# Reshaping a minibinder against a Prevotella 4'-phosphopantetheinyl transferase

A lone tryptophan marks the binding site on this 4'-phosphopantetheinyl transferase domain-containing protein from Prevotella. It lies in a helix, and shares the site with acidic side chains, a cluster of arginines and a strand bearing a histidine.

Target sequence: MLIYLNSLADDILLGLYRIGKGREEEKRGEQELLVEMLCSEVELSHNEDGKPLVEGYNISISHTKGYVAIILSKKHQVGIDIEYRSERVKRISKRFLRSDEHFTETEDLLTVWCVKETIYKLFSEDHLTYQDMKVDIQNKIATNLMKSRDVTFVIASTHEYILTYAWL

Starting 70-residue minibinder: MPISEEVRRELEEAERLHRRAIVYSSHARDLFELIVELEEAAERGASREEIERIMRRLRRLMRKIRRSFQ

Co-folded model of the target and the binder:
Amino acid sequence: MLIYLNSLADDILLGLYRIGKGREEEKRGEQELLVEMLCSEVELSHNEDGKPLVEGYNISISHTKGYVAIILSKKHQVGIDIEYRSERVKRISKRFLRSDEHFTETEDLLTVWCVKETIYKLFSEDHLTYQDMKVDIQNKIATNLMKSRDVTFVIASTHEYILTYAWL
Amino acid sequence: MPISEEVRRELEEAERLHRRAIVYSSHARDLFELIVELEEAAERGASREEIERIMRRLRRLMRKIRRSFQ
Repeated sequence: MLIYLNSLADDILLGLYRIGKGREEEKRGEQELLVEMLCSEVELSHNEDGKPLVEGYNISISHTKGYVAIILSKKHQVGIDIEYRSERVKRISKRFLRSDEHFTETEDLLTVWCVKETIYKLFSEDHLTYQDMKVDIQNKIATNLMKSRDVTFVIASTHEYILTYAWL
Repeated sequence: MPISEEVRRELEEAERLHRRAIVYSSHARDLFELIVELEEAAERGASREEIERIMRRLRRLMRKIRRSFQ
């Protein structure tokens, strides 16, 4: 079920689909959403690292419980991540936070996690560690410290999930 | 193989899979949570029984994730 479809600034397309549980539902939902976004049947493939590929586009895909999100661009590298809300993110915070990142509340921790997943995918050739990325939630800037490059990200959230995306 | 070496090898395999999972799988966060759980259990000297339970859960999830790439 289509939740969101919008042409963002420049040639960025963003789509969000509600899906059923399981691998079959995830694959069907992502293909249906992709067809809606491109207004045509397209071949979705993956490289050896599992990264999704569509001819003529830069693409990022993320699934969470009940949703699939896709961001596309012809010109821009893109990244997206969607995360179902859970207190369990607190358990992993020490492994993904930098020593100079001081977040304690679940909302902030899940946001930082989601942003770092987005930035990892955006800079997929750099193979960033979590410590190679620094997040400033207030200013909505994430930094690839390997390349000394700042990126603005967008947060969209509901009571069920946090969605973040970015492009270069 | 000693349990500590088995844990180390499992964590290495899980970390490699996690990097692939980030780009596509709905279970990437779940995998990382289990990686952390296993690391923490090993650090605190948890019983062999507890470590083996966590490793069985980790292996099950890793099989599910690997299948998602097929």

None of these binders was made or assayed, so every structure and binding effect described here is a prediction.

The starting binder met the target with its first helix, a loop at positions 22–24, its second helix and the end of its third. Binder Arg29 and Phe32 both rested against the tryptophan, target Trp113. Each trial applied substitutions to the best design so far, called the working design, and was judged against it. Substitutions always refer to the binder.

## Trial 1: p.Glu15Arg/p.Arg19Lys

In the first helix, Glu15 formed a salt bridge with target Arg95, while Arg19 grazed target Tyr120. Predicted binding was improved, and both substitutions were kept.

Arg15 had no lasting partner and Lys19 remained peripheral, although binder Tyr24 gained a hydrogen bond to target Arg23. These contacts do not clearly explain the gain, but the original bridge was evidently dispensable.

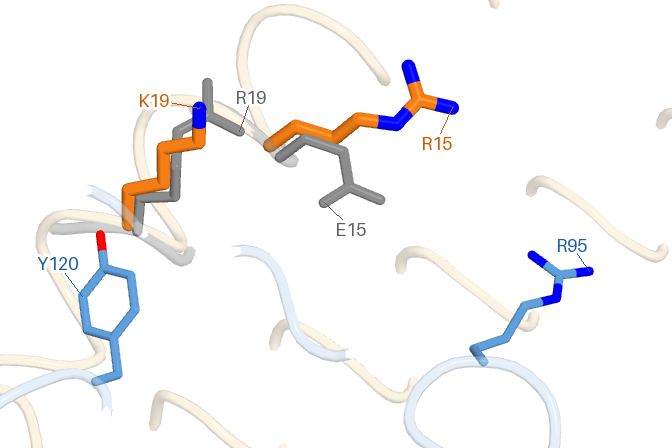
The p.Glu15Arg/p.Arg19Lys substitutions, with old side chains in gray, new ones in orange, and target Arg95 and Tyr120 in blue. These views use one predicted model apiece and draw its polar contacts as dashes; the text follows the consensus of the predictions, so the two can differ.

## Trial 2: p.Ile22Pro/p.Glu40Asp

Loop residue Ile22 lay against target Glu117, Tyr120 and Lys121, and Glu40 in the second helix paired with target Arg95. Computed binding went down sharply, and the variant was discarded.

Asp40 kept the salt bridge, but Pro22 lost target Lys121, and binder Tyr24 lost its backbone hydrogen bond to target His63. Proline restricts backbone geometry and may have distorted the loop.

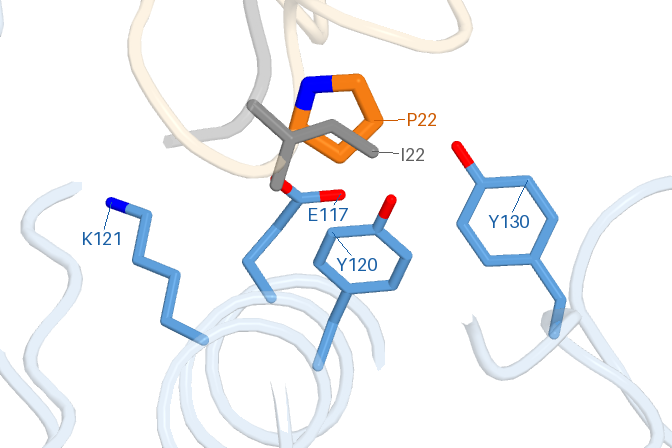
The p.Ile22Pro site with target Glu117, Tyr120, Lys121 and Tyr130.

## Trial 3: p.Arg20Tyr/p.Val36Glu/p.Glu39Lys

First-helix Arg20 contacted target Asp49 and the Glu48 backbone. In the second helix, Val36 covered target Ile92 and Arg95, and Glu39 bridged to that arginine. The variant was expected to be a much weaker binder.

Tyr20 lost the backbone bond. Glu36 paired with target Arg95 but left Ile92, while Lys39 put a positive charge beside the same arginine. Repulsion and lost nonpolar contact probably outweighed the new pair.

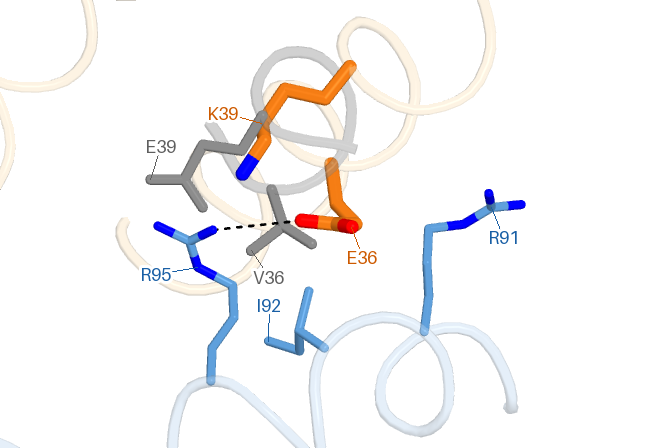
The p.Val36Glu/p.Glu39Lys substitutions beside target Arg91, Ile92 and Arg95.

## Trial 4: p.His18Arg/p.Val23Asp/p.Ala28Arg

First-helix His18 hydrogen-bonded to target Tyr130, loop Val23 touched target Gly50, Lys51 and Tyr120, and second-helix Ala28 scarcely reached target Glu117. Computed binding went up, making this the working design.

Both new arginines formed salt bridges with target Glu117, and Arg18 retained the tyrosine bond. Asp23 settled against target Pro52 and Ile61. It and binder Ser25 paired backbone to backbone with target His63, and the serine also bonded to target Ser62 and Asp81. Charge matching and strand pairing may both have helped, though no substitution can be credited alone.

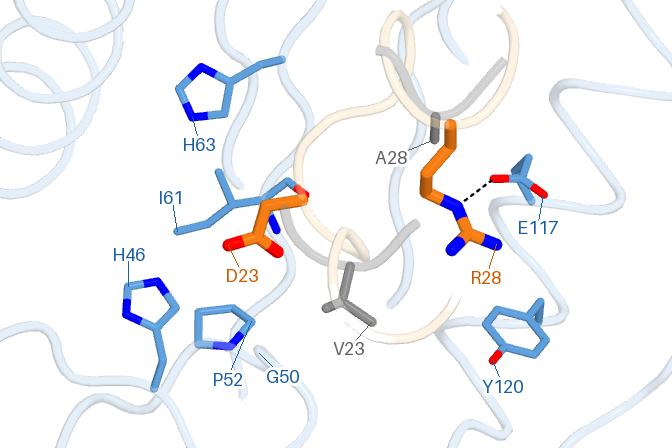
The p.Val23Asp/p.Ala28Arg substitutions near target Pro52, Ile61, His63 and Glu117, with the old binder laid onto the new pose.

## Trial 5: p.Arg28Tyr/p.Arg29Phe/p.Glu43Asp

Arg28 paired with target Glu117. Its neighbor Arg29 bridged to target Glu83, bonded to the Tyr84 backbone and lay against Tyr84, Leu110 and Trp113. Further along, Glu43 brushed target Arg95. Predicted binding was greatly reduced.

Both rings reached target Trp113, Tyr28 hydrogen-bonded to target Glu117, and Asp43 had no stable contact. Aromatic packing apparently could not replace two salt bridges.

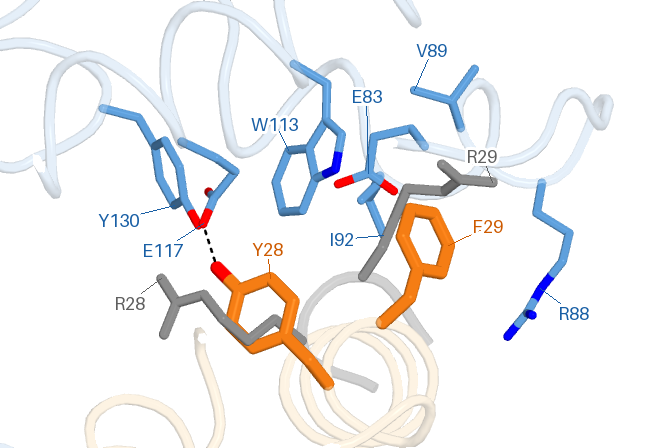
The p.Arg28Tyr/p.Arg29Phe substitutions among target Glu83, Ile92, Trp113 and Glu117.

## Trial 6: p.Arg20Glu/p.Asp23Ser/p.Val36Asn

Arg20 now only skimmed target residues 48–50, Asp23 followed the strand near the like-charged target Glu30, and Val36 covered target Ile92 and Arg95. Predicted binding was essentially unchanged, so the working design stayed.

Glu20 remained marginal, Ser23 preserved the backbone pairing, and Asn36 hydrogen-bonded to target Arg95 and the Arg91 backbone. Binder Ser25 lost its bonds to target Ser62 and Asp81 but gained one to the His63 backbone. These exchanges may have balanced out.

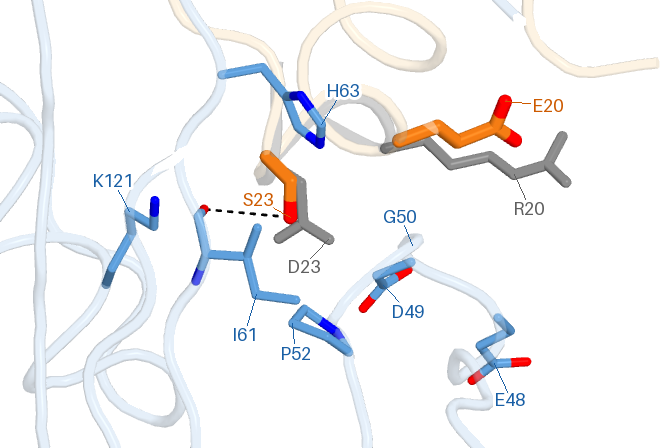
The p.Arg20Glu/p.Asp23Ser substitutions with target Asp49, Pro52, Ile61 and His63.

## Trial 7: p.Arg28Gln/p.Glu33Ala/p.Glu40Val

Along the second helix, Arg28, Glu33 and Glu40 formed salt bridges with target Glu117, Arg88 and Arg95, respectively. With all three neutralized, computed binding went down steeply.

Each replacement made only glancing contact. The lost charge pairs were the likely cause, although their separate costs could not be told apart.

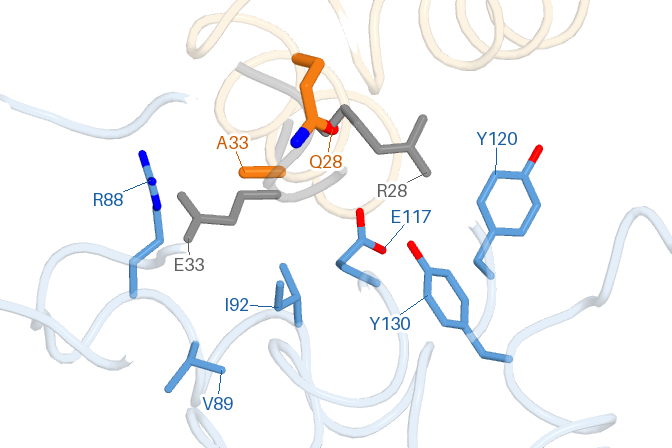
The p.Arg28Gln/p.Glu33Ala substitutions near target Arg88, Ile92 and Glu117.

## Trial 8: p.Tyr24Phe/p.Phe32Arg

Loop Tyr24 leaned on target His63, and second-helix Phe32 nestled among target Ile92, Arg95, Trp113 and Tyr130. The result was expected to be a far weaker binder.

The variant could not be placed reliably, so its contacts are unknown. Putting a charge into a largely nonpolar pocket beside an arginine seems more disruptive than removing a hydroxyl, but neither change was tried alone.

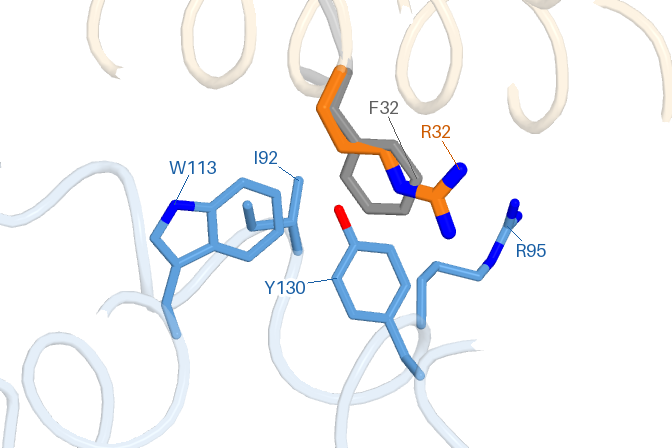
The p.Phe32Arg site among target Ile92, Arg95, Trp113 and Tyr130, with the variant laid onto the earlier pose.

## Trial 9: p.Tyr24Ser/p.Ser25Lys/p.Gln70Arg

Tyr24 touched target His63, and Ser25, opening the second helix, bonded to target Ser62, His63 and Asp81. The terminal Gln70 backbone bonded to target Arg23 and Lys27. Predicted binding was heavily reduced.

Ser24 disengaged, Lys25 touched the histidine without backbone pairing, and Arg70 held only target Lys27. Removing a ring while lengthening its neighbor plausibly spoiled the fit along the strand.

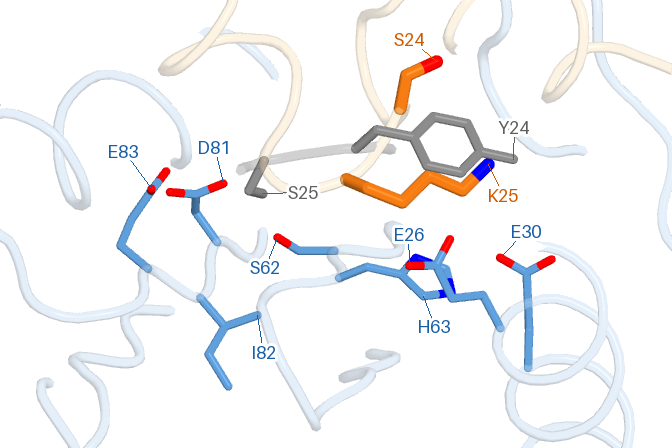
The p.Tyr24Ser/p.Ser25Lys substitutions beside target Ser62, His63 and Asp81.

## Trial 10: p.Arg20Asp/p.Arg29Lys/p.Arg67Tyr

Arg29 engaged target Glu83, Tyr84, Leu110 and Trp113, whereas Arg20 skimmed target residues 48–50 and third-helix Arg67 grazed target Arg23. Computed binding went down by a wide margin.

The binder shifted, with Asp20 still peripheral and Tyr67 against target Arg23. Lys29 bridged to target Asp81 and Glu83 but lost Tyr84 and Leu110. Charge alone may not replace arginine's flat guanidinium group and its several hydrogen-bond donors.

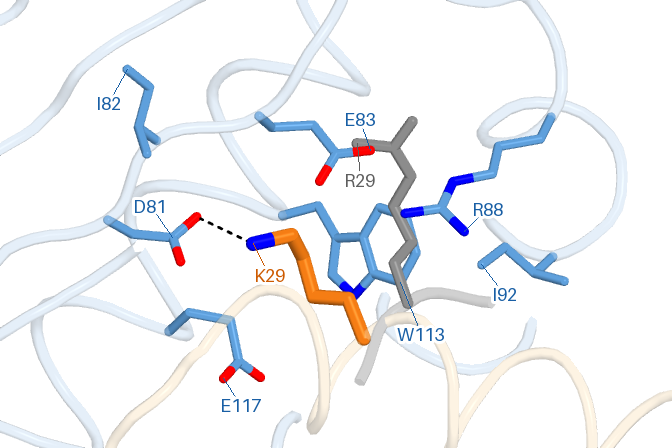
The p.Arg29Lys site with target Asp81, Glu83, Trp113 and Glu117.

## Trial 11: p.Arg18Glu/p.Glu39Asp/p.Ser68Thr

Arg18 held target Glu117 and Tyr130, Glu39 paired with target Arg95, and third-helix Ser68 lightly touched target Arg23 and Lys27. This combination was expected to be a much weaker binder.

Asp39 kept its bridge and Thr68 gained a backbone bond to target Arg23, but Glu18 merely brushed the tyrosine. Reversing the charge facing target Glu117 was the likeliest problem.

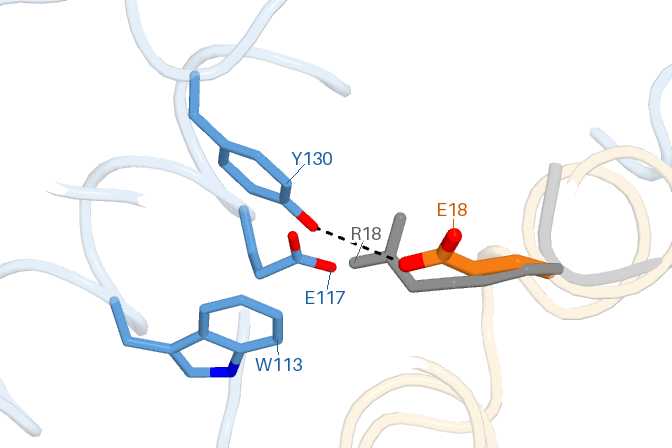
The p.Arg18Glu site near target Trp113, Glu117 and Tyr130.

## Trial 12: p.Ile22Phe/p.Arg28Lys/p.Gln70Glu

Ile22 sat against target Gly50 and Lys121, Arg28 paired with target Glu117, and Gln70 bonded to target Arg23 and Lys27. Predicted binding was sharply reduced.

Phe22 found no steady partner and Glu70 held only target Arg23. Lys28 kept its salt bridge, but binder Arg18 lost its own. The bulky ring may have fitted poorly, with disturbed charge pairing adding to the cost.

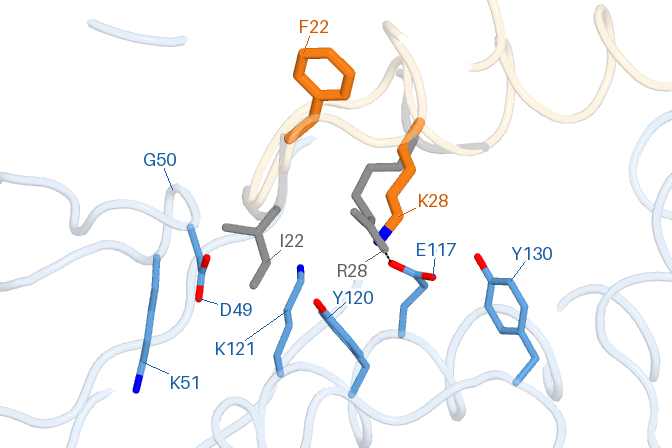
The p.Ile22Phe/p.Arg28Lys substitutions with target Gly50, Glu117 and Lys121.

## Trial 13: p.Asp23Ile/p.Ser26Asn/p.Glu40Asp

Asp23 and second-helix Ser26 both paired with the backbone of target His63, while Glu40 bridged to target Arg95. Computed binding held about level, and the substitutions were not adopted.

Ile23 kept the backbone bond and packing, Asn26 lost its bond but touched target Thr64 and Tyr84, and Asp40 retained the bridge. Backbone placement seemed to matter more than side-chain chemistry at position 23. Tolerance of Asp40 also pointed toward proline as the liability in trial 2.

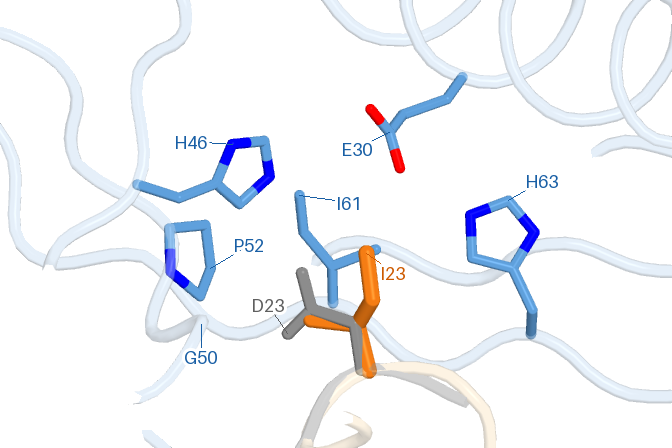
The p.Asp23Ile site beside target Glu30, Pro52, Ile61 and His63.

## Trial 14: p.Arg20His/p.Ser25Val/p.Ser26Asp

Arg20 lay loosely by target residues 48–50, and both serines made backbone bonds with target His63. Predicted binding was greatly reduced.

His20 bonded to the backbone of target Glu48, but Val25 lost steady contact, and Asp26 touched target His63 and Thr64 without pairing. A branched side chain at 25 may have obstructed close approach to the strand.

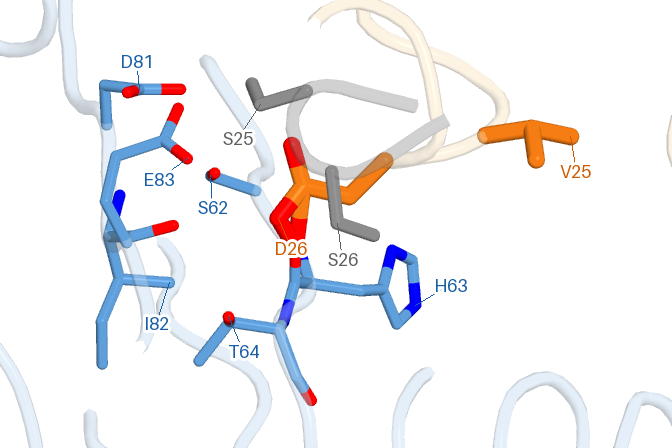
The p.Ser25Val/p.Ser26Asp substitutions near target Ser62, His63, Thr64 and Asp81, with the old binder laid onto the new pose.

## Trial 15: p.Ile22Val/p.Glu43Pro/p.Ser68Ala

Ile22 contacted target Gly50 and Lys121, while Glu43 grazed target Arg95 and Ser68 grazed target Arg23 and Lys27. Predicted binding was about the same, leaving the working design in place.

Val22 preserved both contacts, suggesting that a smaller branched side chain sufficed. Pro43 and Ala68 made little or no contact, much like their predecessors.

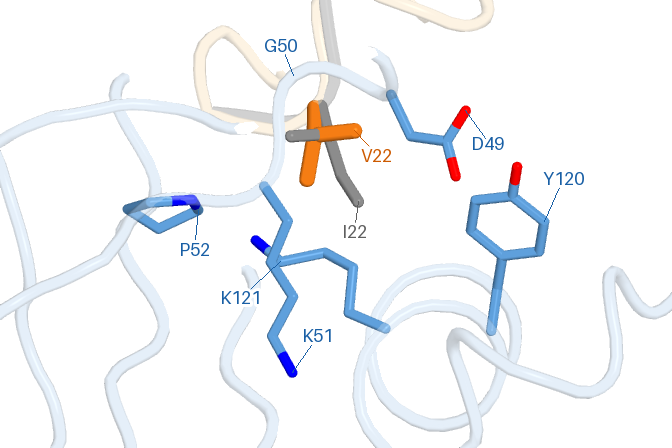
The p.Ile22Val site with target Gly50, Tyr120 and Lys121.

## Trial 16: p.Arg28Phe/p.Arg29Lys

The adjacent arginines paired with target Glu117 and Glu83. On their replacement, computed binding went down markedly.

Phe28 lay against target Trp113 and Glu117 without balancing the acid's charge, and Lys29 kept only the bridge to target Glu83. As in trials 5 and 10, packing or charge alone appeared a poor substitute for these arginines.

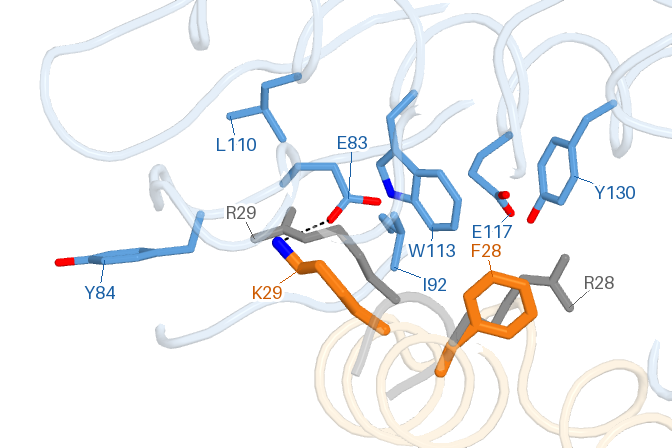
The p.Arg28Phe/p.Arg29Lys substitutions among target Glu83, Tyr84, Trp113 and Glu117.

## Trial 17: p.Lys19Arg/p.Ser25Lys/p.Glu33Gln

Lys19 brushed target Asp49 and Tyr120, Ser25 bonded to target Ser62, His63 and Asp81, and Glu33 paired with target Arg88. The variant was expected to be a far weaker binder.

Arg19 stayed marginal. Lys25 gained a salt bridge to target Glu117 but gave up the strand, and Gln33 exchanged its bridge for a hydrogen bond. The new charge pair apparently could not repay those losses.

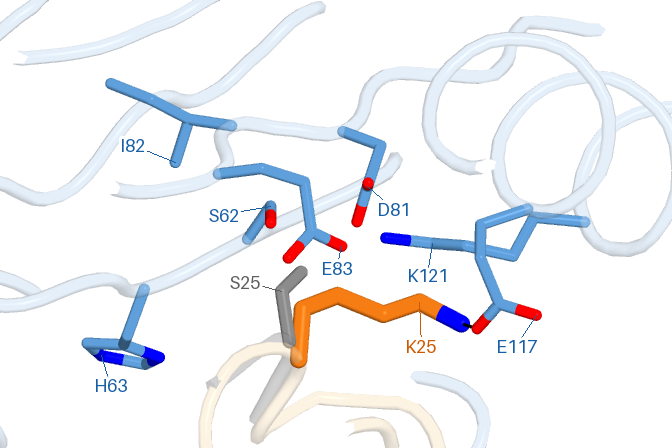
The p.Ser25Lys site near target Ser62, His63, Asp81 and Glu117.

## The final design

The best design came from trial 4 and carried p.Glu15Arg/p.His18Arg/p.Arg19Lys/p.Val23Asp/p.Ala28Arg. Its interface was modelled with confidence, and it was expected to be a much stronger binder than the starting design.

Final sequence: MPISEEVRRELEEARRLRKRAIDYSSHRRDLFELIVELEEAAERGASREEIERIMRRLRRLMRKIRRSFQ

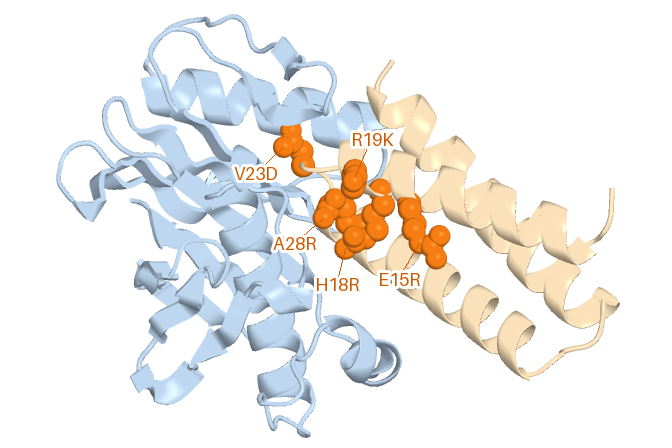
The final complex, with the target in pale blue, the binder in pale orange and side chains that differ from the start as orange spheres.

## What this target wants from a binder

The predictions favored matching charge to each region of the site. Binder arginines at 18 and 28 faced target Glu117, and another at 29 joined target Glu83 while packing against Tyr84 and Trp113. Acidic binder residues at 30 and 33 met target Arg88, and those at 39 and 40 met target Arg95. Binder Phe32 occupied the largely nonpolar pocket by the tryptophan, supported by Val36, where asparagine was also accommodated.

They also favored a close backbone fit along target His63, with a small serine at binder position 25, Tyr24 beside it, and isoleucine or valine at 22. Position 23 accepted aspartate, serine or isoleucine, each with its backbone bond intact.

Because substitutions came in groups, the cautions are inferences. The predictions argued against proline or a large ring at 22, lysine or valine at 25, a charge at 32, reversed charges at 18 or 39, neutralizing 33, and replacing the arginines at 28 and 29, even with lysine.